The target was a RiboL-PSP-HEPN domain-containing protein from Bacteroidota.

Target sequence: MASNNFAHDSFINNIASVDSLLSIHKILIQTFPLLKNQADELLRAVIVLSVSALDNYLHDFYRTEIVEGFLGTGNFNVKFDKIKISVQLIKDLENAFSDDQKRKFLHDEVRKMQKTESFQSQRSIENIFEVINIKNIWSKLEGIMHVDAKKIKDELSLIIDRRNKISHESDWDYFNQRKNLIDAEEVNAVVRFVETFANAVNVITP

Starting nanobody, numbered sequentially along the chain: QVQLVESGGGLVQPGRSLRLSCAASGYIFSFYTMAWYRQAPGKQRELVASITSSGSTDYADSVKGRFTISRDNGKNTVYLQMNSLKPEDTAVYYCNVGGTSYWGQGTQVTVSS

Computed backbone of the complex, before any changes:
């Protein structure tokens, strides 16, 4: 059984939390229609948290695959062979008394390596799969999602661009001197696309 | 590639009409708010109209009652019907995926005698 079921199960829990915020938004609009502008901030939060759920999934997935690669369960490539590890990890592995303890030490080392990484660009996502010797990830995703590979890539870029506007610019439209418009139907479509993408990655990597 | 291509601009006399089109490709058009902005020479770019994925519309005060935004999700196209054009409407008109950095190249509209 692939250990990536943990990563995907965690992602599903995170999406359930995101969907709860959409439900709360609906209740707020219905009960307190005068608070619509304030309630719409929940929609902005949903976009941010959906991207975070995907990023966490890809980090968890990558870390699991790297750990199993170190334990000799995969046939990886030159990029995997160039991963640098600490001398302390080598000492810890020599003293480990079980595979579970070895997994913990390896997990912690990869987590340290990931502190400054974001898996939110087309290239950074490609790098994940190249390291674990999964080629042609976009065409595999096209086959599962039934969406052109080019559209999948560009859709992710649009979602990330909107998240960046929300996170870094307070969703401010400097041309219009107010926040960019947002509606619940658009935000739900973002959540569903992110969910579909992560589910498709999970199918590729059983 | 996300691509937005505006068309339908030109030179017209005051009081006449133009219809702008923005053909969108490279993303799931029906999911997104689409907007028209304009920029006159020496002025800041301003929002003209927007239309959400659910079809709700918003307009700048200066164009209300004269301009109509619409979309055809089957053709991945957003339109701006501009009636009763004034010299003040002279600008480059840009299509935008609302709330994002994705813009068209623009189409010139000139209203003059």
């Amino acid at each position: 059984m692939a250990s990536n079921n943990f990563a995907h199960d965690s992602f599903i829990n995170n999406i359930a939390s995101v969907d709860s915020l959409l439900s709360i938004h609906k209740i707020l609009i219905q009960t307190f229609p005068l608070l619509k502008n304030q309630a719409d901030e929940l929609l902005r939060a949903v976009i941010v948290l959906s991207v975070s759920a995907l990023d966490n999934y890809l980090h968890d997935f990558y870390r699991t695959e790297i750990v199993e690669g170190f334990l000799g369960t995969g046939n990886f490539n030159v990029k995997f062979d160039k991963i640098k590890i600490s001398v302390q990890l080598i000492k810890d592995l020599e003293n480990a008394f079980s595979d579970d303890q070895k997994r913990k030490f390896l997990h912690d080392e990869v987590r340290k390596m990931q502190k400054t990484e974001s898996f939110q660009s087309q290239r950074s996502i490609e790098n994940i799969f190249e390291v674990i010797n999964i080629k042609n990830i976009w065409s595999k995703l096209e086959g599962i999602m039934h969406v052109d590979a080019k559209k999948i890539k560009d859709e992710l870029s649009l979602i990330i661009d909107r998240r960046n506007k929300i996170s870094h610019e307070s969703d401010w439209d400097y041309f219009n001197q107010r926040k960019n418009l947002i509606d619940a139907e658009e935000v739900n479509a973002v959540v569903r696309f992110v969910e579909t993408f992560a589910n498709a990655v999970n199918v590729i990597t059983p | 590639q996300v691509q937005l291509v505006e068309s339908g601009g030109g030179l017209v006399q005051p009081g006449r009409s133009l219809r702008l089109s923005c053909a969108a490709s490279g993303y799931i058009f029906s999911f997104y708010t689409m907007a028209w902005y304009r920029q006159a020479p020496g002025k800041q770019r301003e929002l003209v109209a927007s239309i959400t994925s659910s079809g709700s519309t918003d307009y700048a005060d200066s164009v209300k009652g004269r301009f109509t935004i619409s979309r055809d999700n089957g053709k991945n196209t957003v339109y701006l019907q501009m009636n009763s054009l004034k010299p003040e409407d002279t600008a480059v008109y840009y299509c935008n995926v609302g709330g994002t950095s994705y813009w068209g190249q623009g189409t010139q509209v000139t209203v003059s005698s």

All structures and binding outcomes described here came from computation, and none was measured.

The first design replaced Y with D at position 102, in the binder's CDR3. It came out far behind the starting nanobody in the prediction. Y102 had rested against L158 and D161 on a target helix, whereas the variant could not be placed on the target with confidence. Aspartate offers little surface to a leucine and would put a negative charge next to D161, so lost packing and repulsion were both plausible causes. The starting sequence remained the parent, the best design so far and the base for the next replacement.

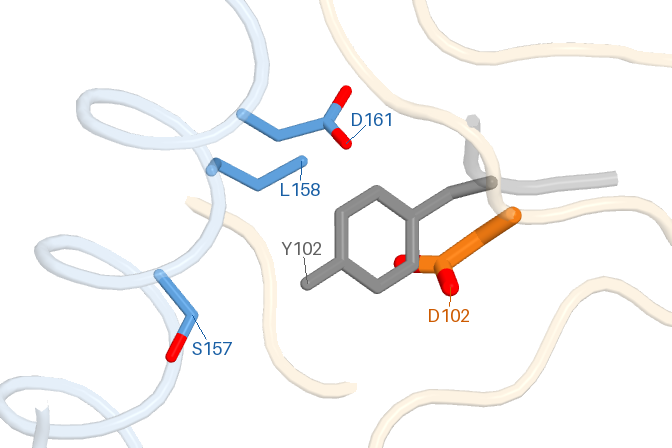
Y to D at position 102, overlaid on the parent's pose near target S157, L158 and D161, with the old side chain gray, the new one orange and target residues blue. Throughout, dashed lines are the polar contacts of just the one model drawn; the text counts only contacts that most of the models share.

Next came S to T at position 101, also in CDR3, and the predicted effect was strongly negative. S101 had hydrogen-bonded to target D161 through both backbone and side chain, and also to target K165. Threonine keeps the hydroxyl but adds a methyl group close to the backbone, which may have made that arrangement harder to adopt. With no reliable pose for the variant, this remained an inference. The parent kept its serine.

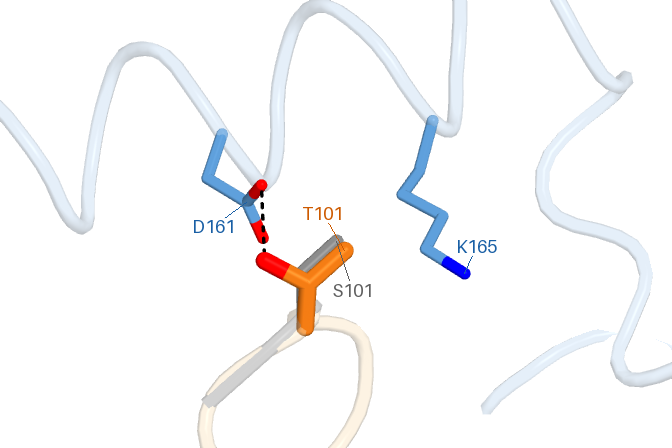
S to T at position 101, with target D161 and K165.

With Y to I at position 102, the modelled interaction got weaker. Again no trustworthy placement emerged to compare with the tyrosine's contacts at target L158 and D161. Isoleucine carries no charge, so repulsion could not explain every loss at this position. Both isoleucine and aspartate are shorter than tyrosine, which suggested that reach mattered. The replacement was dropped.

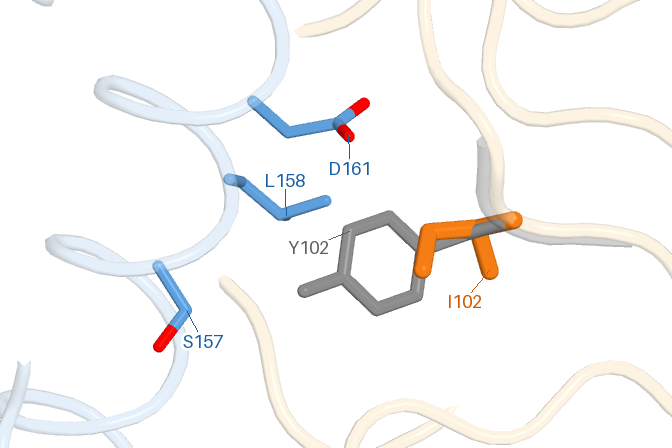
Y to I at position 102, with target S157, L158 and D161.

A design with I to L at position 28, in CDR1, came out ahead in the prediction. I28 had lain against target E155 and made a backbone hydrogen bond to it. L28 preserved this and also reached target F193. The two side chains are isomers, but leucine branches farther from the backbone, a shape that probably fitted this nonpolar spot better. This design became the parent.

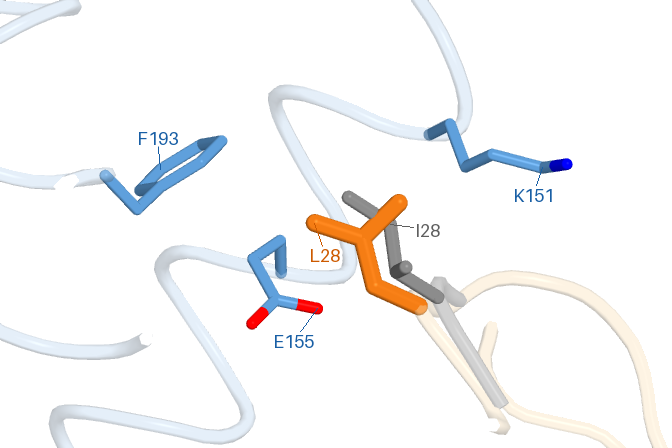
I to L at position 28, with target K151, E155 and F193.

The following design combined Y to S at position 32 in CDR1 with G to N at position 99 and T to H at position 100 in CDR3. Its modelled interaction was much weaker. In the parent, Y32 had hydrogen-bonded to target E155 and pressed against E155, L158 and E186. T100 had met target L158 and R162, while G99 had only grazed D161, R162, K165 and N180. The variant's pose was too uncertain to read. Shrinking residue 32 or crowding the CDR3 loop could each have done harm, but their effects could not be separated, and none of the replacements was kept.

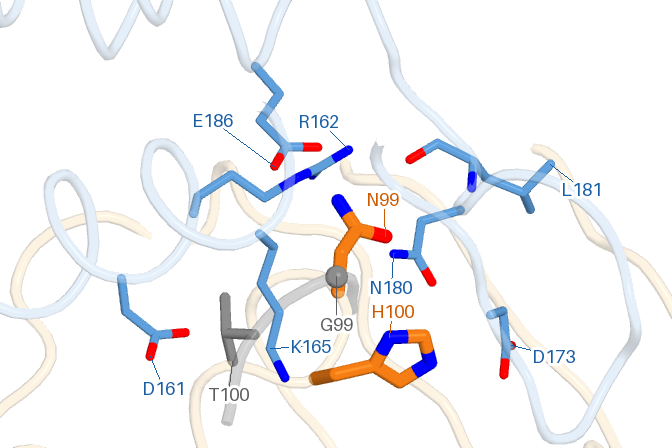
T to H at position 100 and G to N at position 99, overlaid on the parent's pose near target D161, R162, K165, D173, N180, L181 and E186.

Replacing F with L at position 31, in CDR1, left the prediction essentially unchanged. Leucine sat against target A189 just as phenylalanine had, suggesting that this small nonpolar contact did not require a ring. Nearby, binder S53 exchanged its hydrogen bond to target D183 for a backbone one to E186. The parent retained F31.

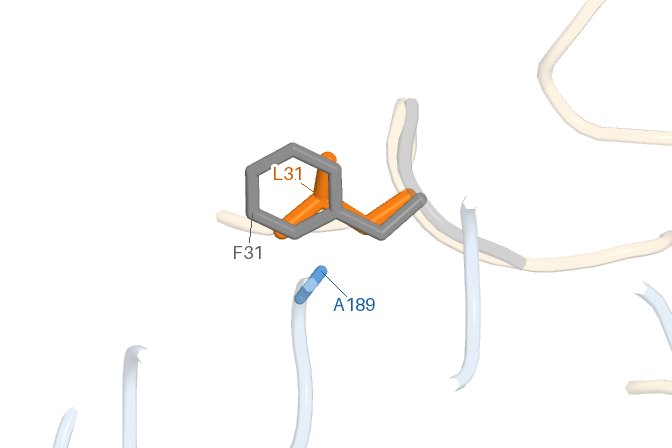
F to L at position 31, with target A189.

S to T at position 101 was then tried on the parent carrying L28, and it came out behind in the prediction. This time there was a pose to inspect. T101 kept the backbone and side-chain hydrogen bonds to target D161 and leaned against that residue, but the bond to target K165 was gone. The extra methyl group may have turned the hydroxyl away from the lysine. Serine had now been preferred in two backgrounds, and it stayed.

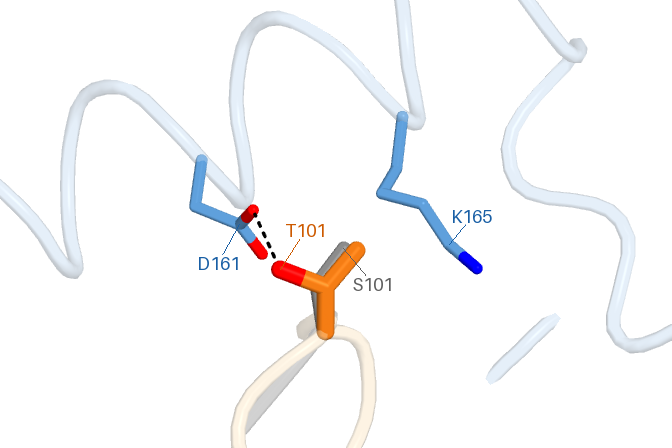
S to T at position 101 in the L28 background, with target D161 and K165.

Another design carried Y to H at position 27 in CDR1, G to L at position 99 and S to Y at position 101. The predicted effect was large and negative. The parent's Y27 had contacted target L158, and its small residues at 99 and 101 had lain beside target D161 and K165. No dependable pose was found for the variant. Added bulk in CDR3 was a reasonable suspect, although the histidine could also have contributed. The parent was unchanged.

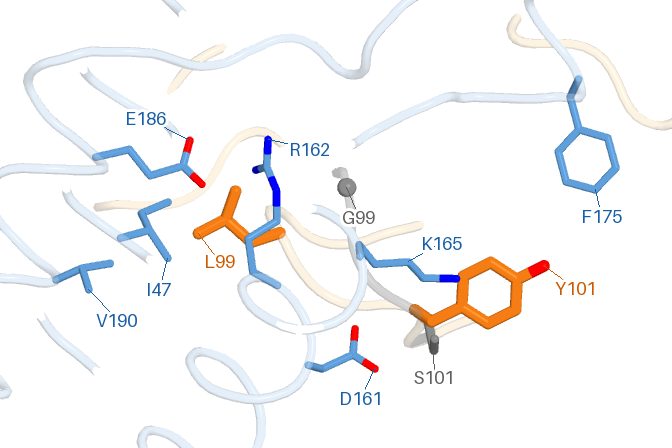
G to L at position 99 and S to Y at position 101, overlaid on the parent's pose near target I47, D161, R162, K165, F175, E186 and V190.

For S to K at position 54, in CDR2, the modelled interaction stayed about level with the parent's. Serine had only brushed target D183 and E185, whereas lysine lay along E185 and formed a salt bridge with it. Meanwhile, binder S53 lost its hydrogen bond to D183. That loss may have offset the gain, and a salt bridge exposed to water is often worth little in any case. The lysine was not carried forward.

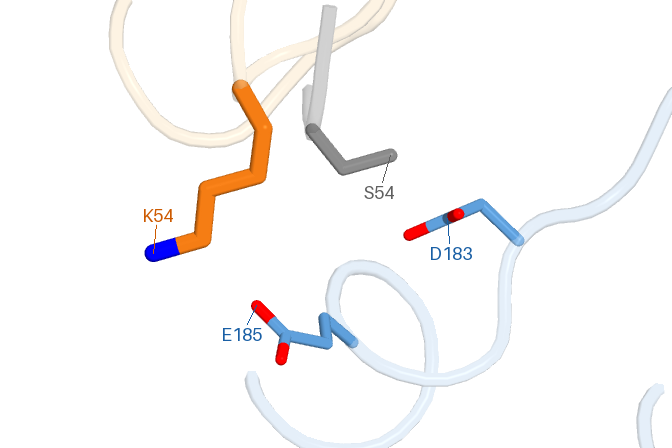
S to K at position 54, with target D183 and E185.

G to P at position 99 put the next design far behind in the prediction. The glycine had made only glancing contact with target D161, R162, K165 and N180, yet with proline the complex could not be modelled confidently. Glycine takes up minimal room and allows backbone angles that proline forbids, so its value probably lay in letting CDR3 fit against the target. The parent kept G99.

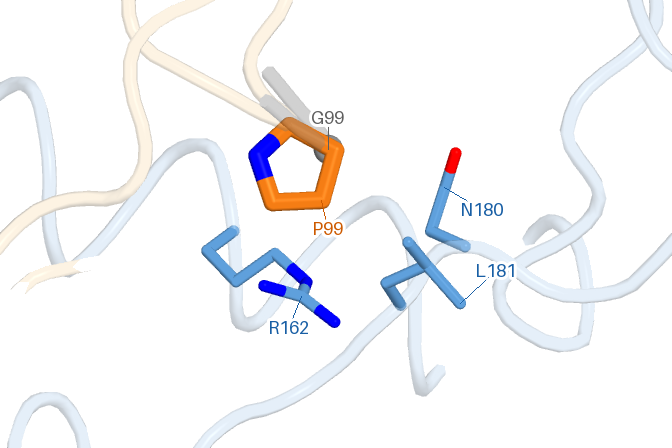
G to P at position 99, with target R162, N180 and L181.

When Y was replaced with R at position 32, the modelled interaction got stronger. Tyrosine had offered a hydrogen bond to target E155 and nonpolar contact with E155, L158 and E186. Arginine formed salt bridges to E155 and E186 while still lying against L158. Its long stem and charged tip appeared well matched to a leucine flanked by acidic residues on neighboring helices. Elsewhere, binder S25 gained a hydrogen bond to target D154 and binder Y27 a backbone one to E155, although binder Y37 lost its packing against target D173. This design became the parent.

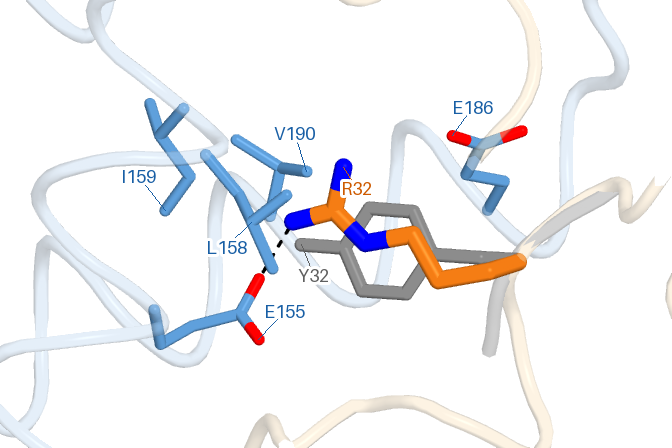
Y to R at position 32, with target E155, L158, I159, E186 and V190.

The next replacements were D to S at position 58 in CDR2, T to G at position 100 and S to T at position 101. Together they had a strongly negative predicted effect. The salt bridge from D58 to target R178 disappeared, and serine found no steady partner. G100, like the threonine before it, touched the target only lightly, while T101 rested against target D161 and K165 without the serine's hydrogen bonds to D161. The whole binder shifted, so that its V2 and S25 let go of target D154 even as its T33 gained hydrogen bonds to target D183 and E186. No single replacement could be blamed, and all were discarded.

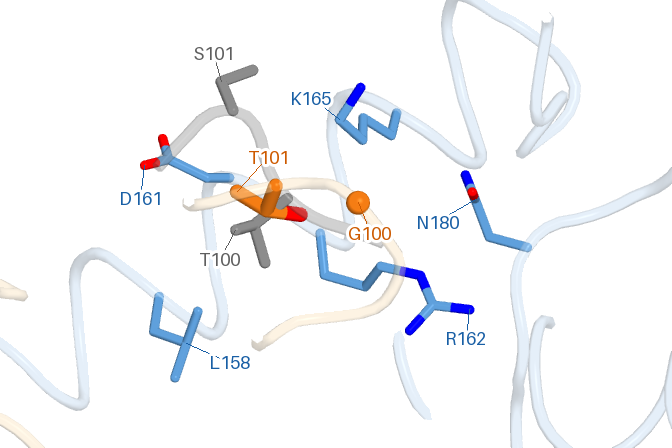
S to T at position 101 and T to G at position 100, with target L158, D161, R162, K165 and N180.

A further design brought together S to P at position 50 and S to R at position 53, both in CDR2, with Y to R at position 102. It came out ahead of the parent in the prediction. P50 settled against target L181, which serine had hardly reached. R53 traded the serine's hydrogen bond to target D183 for a salt bridge with E185. R102 kept the tyrosine's contact with target L158 and added a hydrogen bond to S157 and a salt bridge to D161. Binder T33 also gained a hydrogen bond to target E186, while those recently acquired by binder S25 and Y27 were lost.

Arginine at 102 had the reach that aspartate and isoleucine lacked, plus a charge complementary to D161. That made it an appealing explanation, but the gain belonged to the combination, and all three replacements entered the new parent.

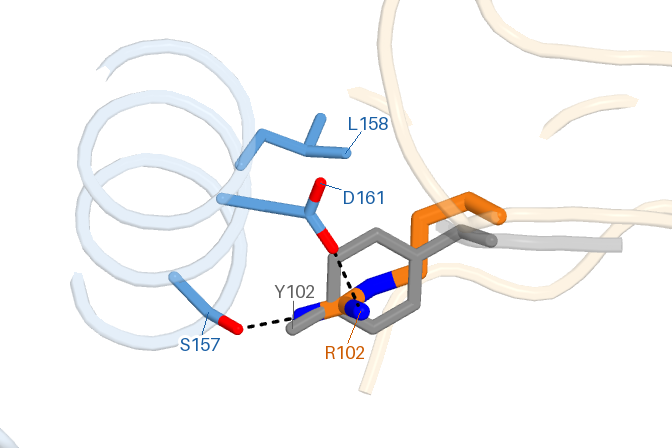
Y to R at position 102, with target S157, L158 and D161.

After T to N at position 33, in CDR1, the modelled interaction got much weaker. Threonine had hydrogen-bonded to target E186. Asparagine did so too, lay against E186 and added a bond to target D183, so the local contacts did not explain the result. Farther away, binder Q1 lost its backbone hydrogen bond to target K150, and binder Y27 moved from target V147 and F193 to L158, while binder L28 picked up F193. That rearrangement may have been costly. T33 was retained.

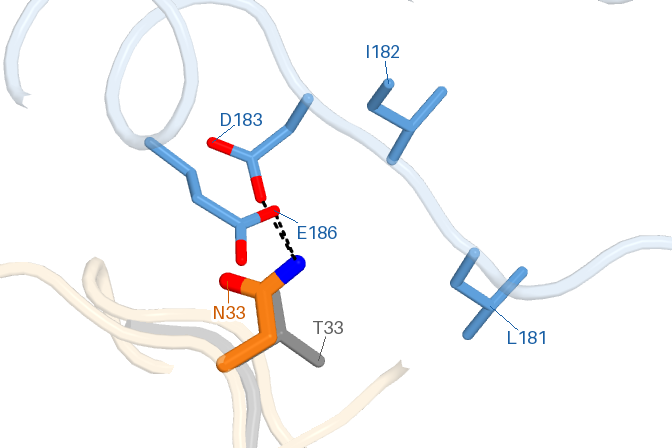
T to N at position 33, with target L181, I182, D183 and E186.

The predicted effect of L to I at position 28, a return to the starting residue, was negative. Leucine had been resting against target E155 and A189, with a backbone hydrogen bond to E155, whereas isoleucine only skimmed E155. Binder Y27 again left target V147 and F193 for L158. This agreed with the earlier comparison and suggested that leucine's shape helped seat CDR1. The parent kept L28.

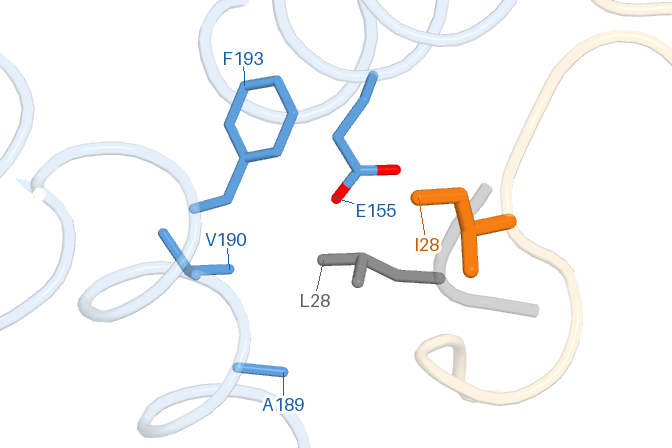
L to I at position 28, with target E155, A189, V190 and F193.

A design pairing T to N at position 33 with G to W at both positions 98 and 99 fell far behind in the prediction. In the parent, T33 had bonded to target E186, and the glycines had sat lightly beside target R162. The variant had no credible placement. The tryptophans may well have overfilled this space, but N33 had already been strongly unfavorable alone, so their share was unknown. The parent stood.

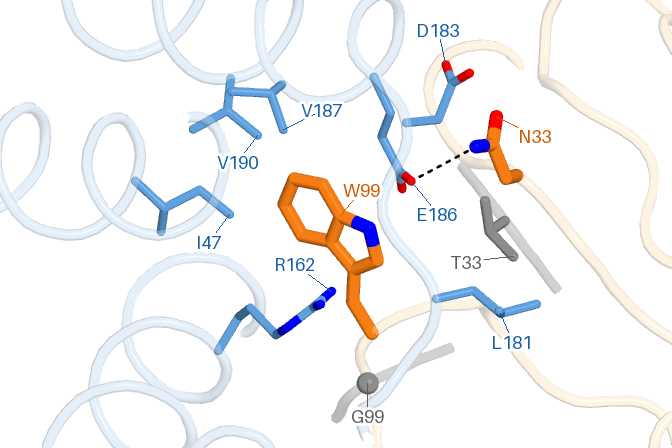
G to W at position 99 and T to N at position 33, with target I47, R162, L181, D183, E186, V187 and V190.

The best design overall therefore carried I to L at position 28, Y to R at position 32, S to P at position 50, S to R at position 53 and Y to R at position 102. It came out far ahead of the starting nanobody in the prediction, and its interface was modelled with confidence.

Final sequence: QVQLVESGGGLVQPGRSLRLSCAASGYLFSFRTMAWYRQAPGKQRELVAPITRSGSTDYADSVKGRFTISRDNGKNTVYLQMNSLKPEDTAVYYCNVGGTSRWGQGTQVTVSS

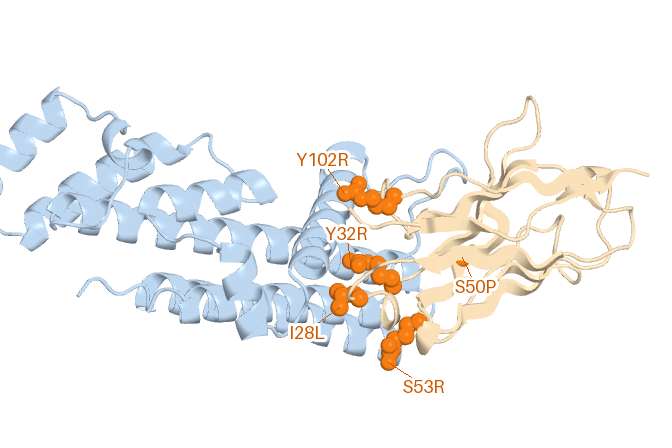
The whole final complex, with the target pale blue, the binder pale orange and the side chains that differ from the start shown as orange spheres.

The predictions favored a binder that covered target L158 while pairing with the acidic residues around it. Arginine at binder position 32, between target E155 and E186, was the clearest case. Arginines at 102 and 53, facing target D161 and E185, followed the same pattern, though they were tested only together and with P50. Nonpolar contact completed the interface. Binder Y27, L28 and F31 covered the patch around target V147, A189 and F193, with leucine preferred to isoleucine at 28 and either leucine or phenylalanine tolerated at 31. Binder P50 and T52 met target L181, and the framework residues Y37, R45, L47 and W103, which were never varied, held the target loop from D173 to N176.

The predictions also favored keeping certain binder residues small: threonine at 33 for its hydrogen bond to target E186, serine at 101 for its bonds to target D161, and glycine at 99, where every alternative appeared in a much weaker design, although only proline was tested alone. They argued against aspartate or isoleucine at 102, threonine at 101 and asparagine at 33. An added polar contact was not enough in itself, as lysine at 54 and asparagine at 33 showed, and the favored charged side chains were those that also lay snugly against the target.